# Designing a minibinder for a thiamine diphosphokinase

A tryptophan at the very end of the target chain marks one side of this site on thiamine diphosphokinase from Petrotogaceae. The starting design, an 83-residue minibinder, rests its helix against that tryptophan and pairs its first strand with a target strand. All structures and binding outcomes here come from computation, not measurement.

Target sequence: MNIPPNYLIGDLDSANPKDIQWAHENKTTIITYPREKDEIDTELALMYVKEKNEKDVVISCVFGNRIDQEIASIYLLAEYIELNPVILEENVKVGIVNKEKIEEAIPGETWSIIRIGEPVEGLTLEGFKYPLTNENINNFKSLGISNQAIQNQVKITVNKGKVIYIRWINLQW

Starting design: GLNLSYRIILILIKKDPKKIYIVVVIKDEDTGEERPYPLPFSVDLDELSGKEGVPEKILEEVKISVYRFAKMYEAYVKQQKNN

Computed backbone of the complex, before any changes:
């Protein structure tokens, strides 16, 4: 079972003494993260990965609770694009493109390509039912929503700006 | 008593998918304060249980989450290769 964002409904004051002791003992070993910050789960994960100098990361268990946290998570993929992050949940993969990416696909999959942040120049979508060629996007209208992969690879090219892709997947597992 | 809740965040490194970073976030429901507790790094769940002294209840939830994520990722990778 996927537990997104894995809010474990549990109260440590009703937990056994070992759980309480563990929480207290670990306070001193991880003071490097200020307790006053109000970061969402995705931001905590990205900060942790950056601190560890890791790249090409897959983050999970960060969707499924609150839509505002999910929207913020998508913007954070753009903020930390140097880490090449993706969010992978049971039914969806979300990634970021600021130049070009070739992605695996399965014909019939629903994909949405969405501008994030600055205006986009030269958006080209290949391998999709509704292709685009060198399209400029200066608004936040629904162009790119509910596209469909028709090949086993798709290519997304952006000459300027950034787009996210939201790929709906159907895993057998 | 304390009014705490916790969450588990999983981060997998694509080039070494056995390397799964685990962050437990503990929230004080009375104040809204959240504290991230990165667990000691481990690529082996048995090592995590044996050497690090993680409380059994939290460790069971971590093992379940890691196992499910690992299986999900294996299915994802396999699906991509079957294209």
């Amino acid at each position: 079972m996927n537990i997104p964002p894995n809010y474990l409904i549990g109260d440590l004051d009703s937990a056994n003494p070992k759980d309480i002791q563990w929480a207290h003992e670990n306070k001193t070993t991880i003071i490097t993260y200020p307790r006053e910050k109000d970061e969402i789960d995705t931001e905590l994960a990205l900060m942790y990965v950056k601190e560890k100098n890791e790249k090409d990361v897959v983050i999970s268990c960060v969707f499924g609770n609150r839509i505002d946290q999910e929207i913020a998570s998508i913007y954070l993929l753009a903020e930390y694009i140097e880490l090449n992050p993706v969010i992978l949940e049971e039914n969806v993969k979300v990634g970021i493109v600021n130049k070009e990416k070739i992605e695996e696909a399965i014909p019939g999959e629903t994909w949405s390509i969405i501008r994030i942040g600055e205006p986009v120049e030269g958006l080209t979508l290949e391998g999709f039912k509704y292709p685009l060629t060198n399209e400029n996007i200066n608004n936040f209208k629904s162009l790119g929503i509910s596209n469909q992969a028709i090949q086993n690879q798709v290519k997304i090219t952006v000459n300027k700006g950034k787009v996210i892709y939201i790929r709906w997947i159907n895993l057998q597992w | 008593g304390l009014n705490l809740s916790y969450r588990i965040i999983l981060i997998l490194i694509k080039k070494d998918p056995k390397k799964i970073y685990i962050v437990v976030v503990i929230k004080d429901e009375d104040t809204g304060e959240e504290r991230p507790y990165p667990l000691p790094f481990s690529v082996d769940l048995d090592e995590l249980s044996g050497k690090e002294g993680v409380p059994e209840k939290i460790l069971e939830e971590v093992k379940i989450s890691v196992y499910r994520f690992a299986k999900m990722y294996e299915a994802y990778v396999k699906q991509q290769k079957n294209n």

Each variant makes substitutions in the parent sequence, meaning the best binder so far.

## The sheet facing the target helix

What happens with I11L and P38F, where the binder's I11 touches target A45, V49 and I59 and its P38 touches target Y48? The pair is predicted to boost binding greatly, and both substitutions enter the parent sequence. In a shifted pose, L11 keeps the same partners while F38 reaches target Y33, L44 and Y48. The ring probably covers more hydrophobic surface, though neither substitution can be credited alone.

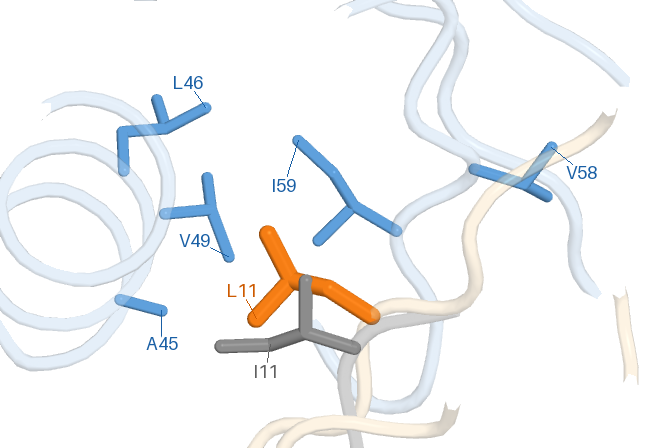
I11L, with the old side chain in gray laid onto the new pose, the new one in orange, and target A45, V49 and I59 in blue. The close-ups each come from a single predicted structure, whose polar contacts are dashed; the text follows the consensus of the predictions, so the two can differ.

How do R7L and L10Y fare, given that binder R7 forms a salt bridge with target D41, and binder L10 touches target C61 and pairs backbones with target S60? They are predicted to diminish binding sharply. No reliable complex emerges, so blaming the removed salt bridge is only an inference.

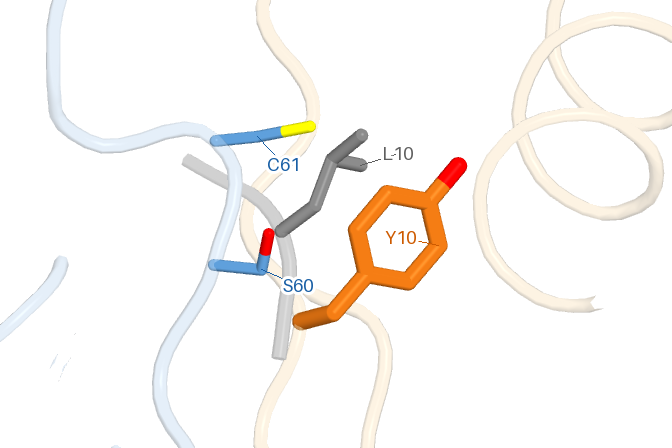
L10Y beside target S60 and C61.

## The end of the binder helix

What does Q80R do at a glutamine that touches target E104 and hydrogen-bonds to target R167? It is predicted to diminish binding greatly. R80 still meets E104, but both it and binder Y76 lack the earlier hydrogen bonds to R167, perhaps because the two arginines repel.

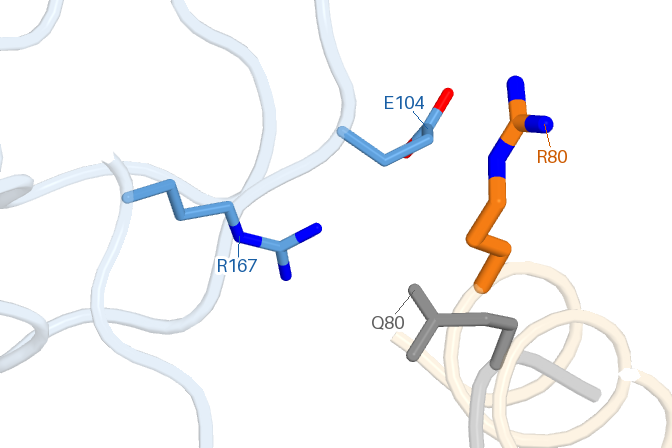
Q80R with target E104 and R167.

## The paired strand and its surroundings

How does L10H compare with the leucine lying against target C61? Histidine is predicted to diminish binding. That contact and the backbone bond to target S60 survive, but the pose shifts, and binder K19 and Y21 stop packing against target E54 and K52, respectively. The local contacts offer no clear cause.

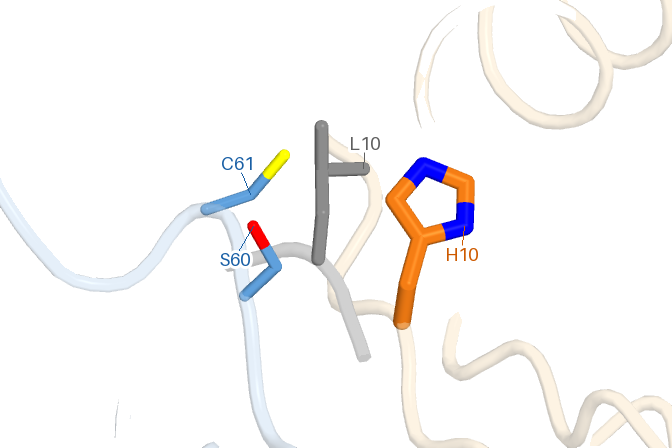
L10H near target S60 and C61.

What about L10M, also beside target C61, together with V25A, at a valine touching target D41? This variant is predicted to diminish binding. M10 keeps its backbone bond but leaves C61, and A25 only grazes D41. Either loss of packing could be responsible.

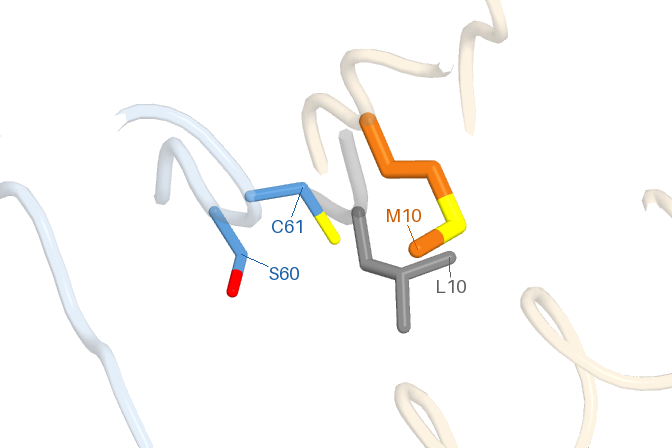
L10M with target S60 and C61.

And if L10E places a negative charge where leucine meets target C61? That is predicted to diminish binding severely. The backbone bond persists without the C61 contact, suggesting that glutamate, which prefers water, cannot replace the nonpolar packing.

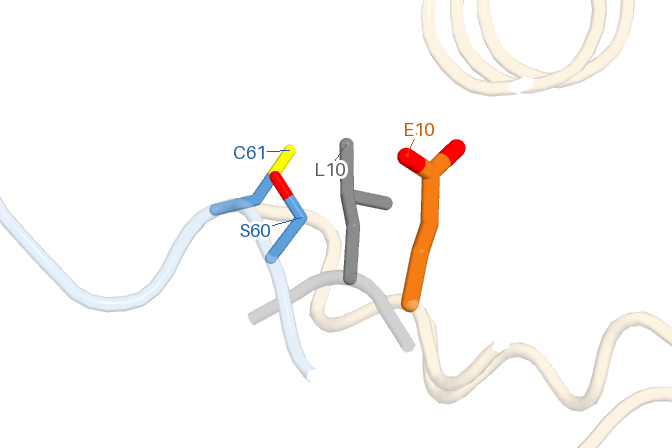
L10E alongside target S60 and C61.

What follows from I9L and Y76W, when binder I9 touches target D41, A45 and V62, and binder Y76 lies among target L88, I169 and L171 and hydrogen-bonds to target K93 and R167? Together they are predicted to diminish binding greatly. L9 trades target A45 for T42 and I59, while W76 keeps its neighbors but forms neither hydrogen bond. The missing hydroxyl is a plausible cause, although the strand substitution may also matter.

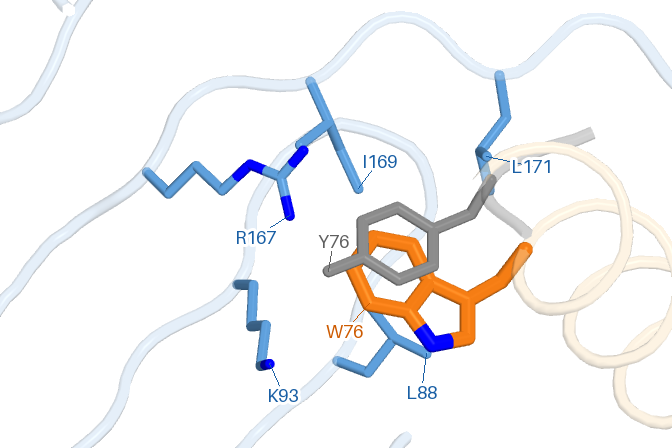
Y76W among target L88, K93, R167, I169 and L171.

Does V25H make a difference where valine rests on target D41? It is predicted to leave binding about the same, and the parent sequence stays. H25 gains a hydrogen bond to D41, but binder Y21 loses one to target E54, so the changes may cancel.

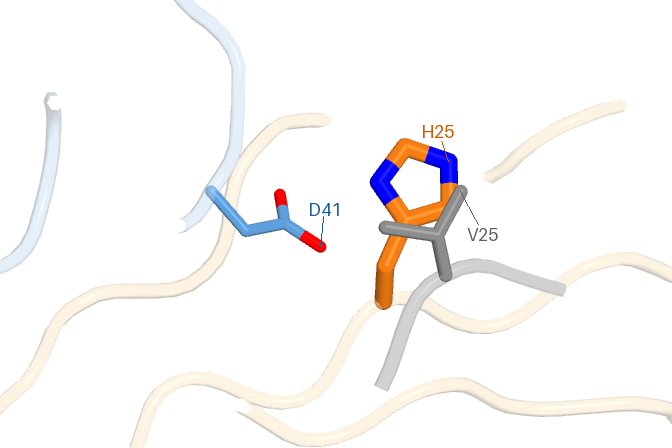
V25H next to target D41.

What does L10Y do alone, replacing the leucine against target C61? Tyrosine is predicted to diminish binding. It touches both target S60 and C61, yet the pose shifts and binder R68 loses its salt bridge to target E90, possibly to accommodate the ring. The larger penalty when R7L is included suggests that binder R7 matters too.

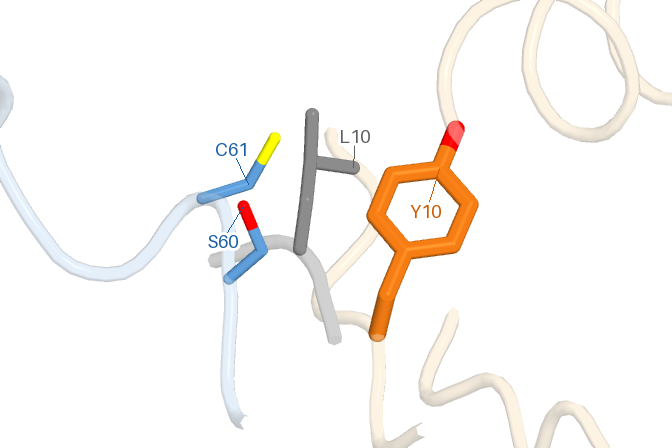
L10Y with target S60 and C61.

How does a positive charge, L10K, behave at the same contact with target C61? Lysine is predicted to diminish binding sharply. The backbone bond remains, but the C61 contact disappears, as does that between binder I9 and target V62. This position appears to suit a compact hydrophobic side chain and to tolerate either charge poorly.

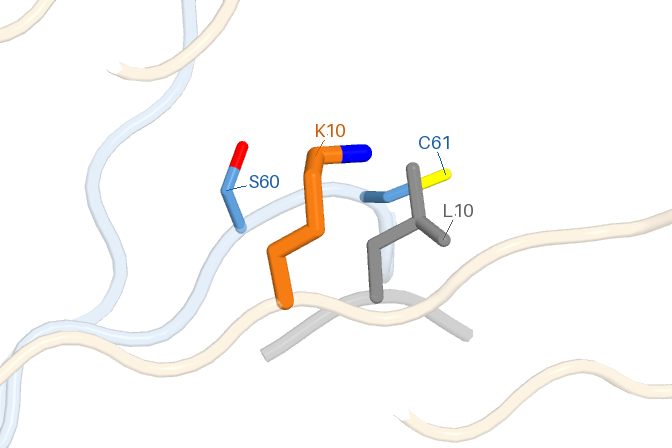
L10K near target S60 and C61.

## The fringe of the sheet

What is the effect of L48F, at a binder leucine that only brushes target Y7? It is predicted to diminish binding greatly, leaving no dependable pose. So light a contact does not explain this, but the larger ring might disturb the binder's own fold.

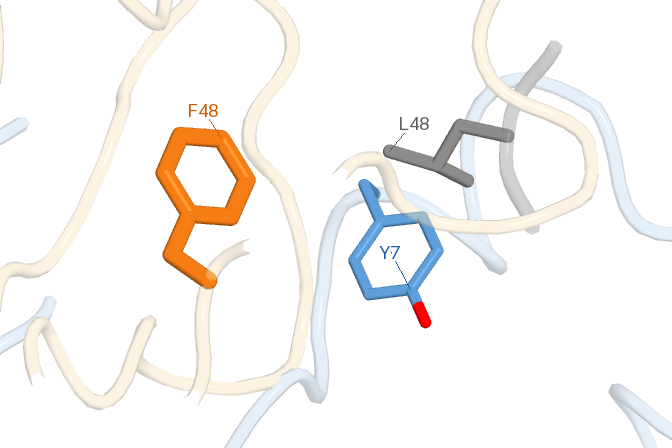
L48F laid onto the earlier pose, near target Y7.

## The middle of the binder helix

What comes of I8V and F69V, where binder I8 grazes target C61 and binder F69 covers target V58 and S60? The smaller pair is predicted to diminish binding. V8 remains marginal, while both V69 and binder L12 lose their packing against V58. Uncovering that valine is a likely cost, though the substitutions are not tested separately.

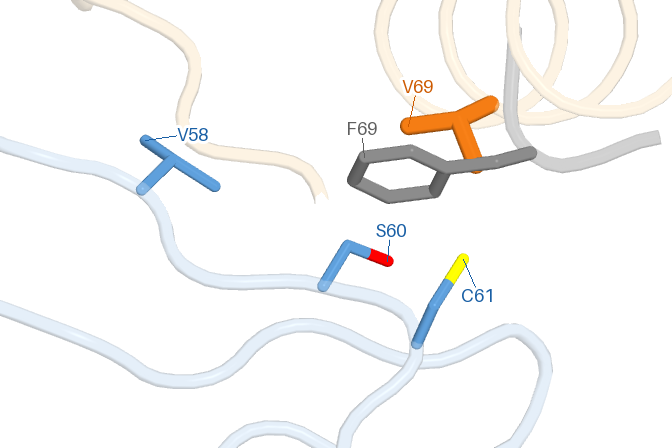
F69V with target V58, S60 and C61.

How does Y73I fare in place of a tyrosine touching target V58 and L88? Isoleucine is predicted to diminish binding severely, and the binder cannot be placed with confidence. A shorter, beta-branched side chain may both fall short of this patch and suit the helix less well.

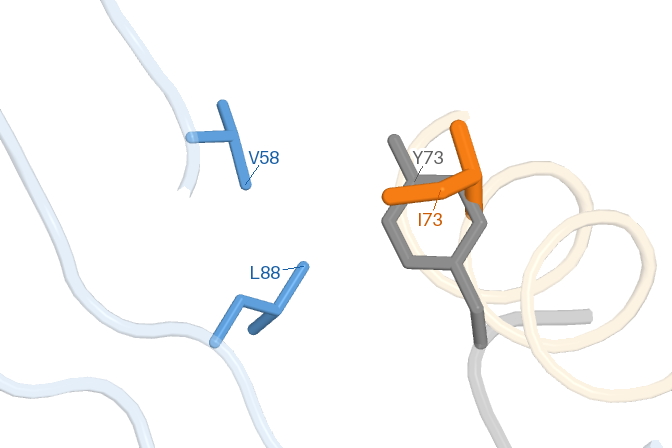
Y73I beside target V58 and L88.

## The hydrophobic face of the sheet

What if L11K and F38H replace the leucine against target A45, V49 and I59 and the phenylalanine against target Y33, L44 and Y48? The combination is predicted to diminish binding greatly. With no trustworthy pose, the reason is uncertain, but burying lysine among nonpolar residues is usually costly, and histidine is more polar than phenylalanine.

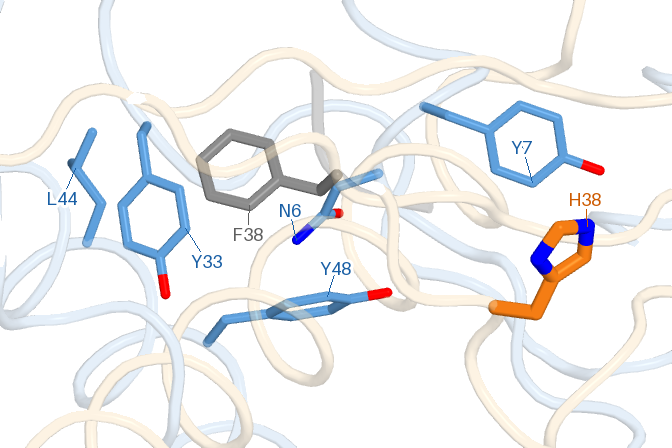
F38H laid onto the earlier pose, with target Y33, L44 and Y48.

What does L11M change where leucine meets target A45, V49 and I59? Methionine is predicted to boost binding and joins the parent sequence. It keeps those partners and adds target V57, while binder Q79 gains a hydrogen bond to the backbone of target Q172. The longer, flexible, uncharged chain probably fills the pocket better.

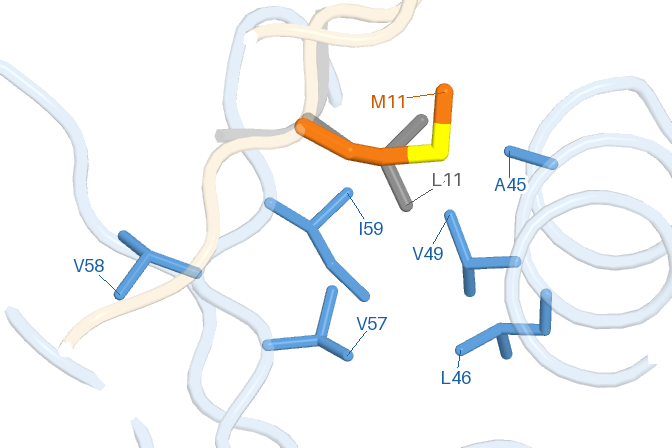
L11M among target A45, V49, V57 and I59.

What about Y37F, at a binder tyrosine with no consistent target contact? Removing the hydroxyl is predicted to boost binding, and the substitution is kept. The pose shifts, but F37 finds no lasting partner either, so the contacts leave the gain unexplained.

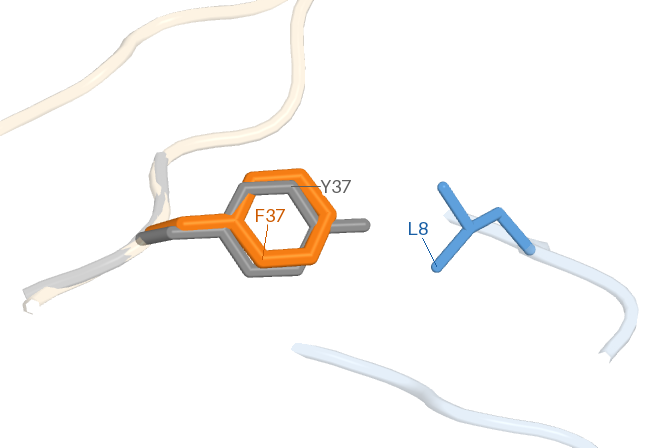
Y37F near target L8, with the old binder laid onto the new pose.

## The whole interface

The best design carries I11M, Y37F and P38F, which together are predicted to boost binding greatly over the start. Its interface is modelled with confidence.

Final design: GLNLSYRIILMLIKKDPKKIYIVVVIKDEDTGEERPFFLPFSVDLDELSGKEGVPEKILEEVKISVYRFAKMYEAYVKQQKNN

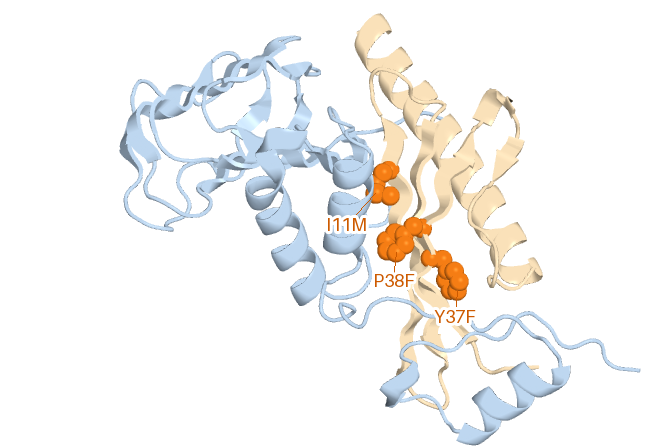
The final complex, with the target pale blue, the binder pale orange and the substituted side chains as orange spheres.

What does this target want from a binder? The predictions favor a strand whose positions 10, 12 and 14 pair with the backbone of target S60, V58 and D56. Around it they favor hydrophobic side chains: leucine at 10 against target C61, methionine at 11 reaching target V57, and probably phenylalanine at 38 over target L44 and Y48. Phenylalanine is also preferred to tyrosine at 37, and arginine at 7 seems worth keeping opposite target D41.

On the binder helix, the favored design surrounds target W173 with R68, K71, M72 and A75. It keeps aromatic rings at 69 and 73, and hydrogen bonds from binder Y76 and Q80 to target R167. The predictions argue against charges at binder position 10 and probably 11, arginine at 80, a bulkier residue at 48, and shrinking the helix's aromatic side chains.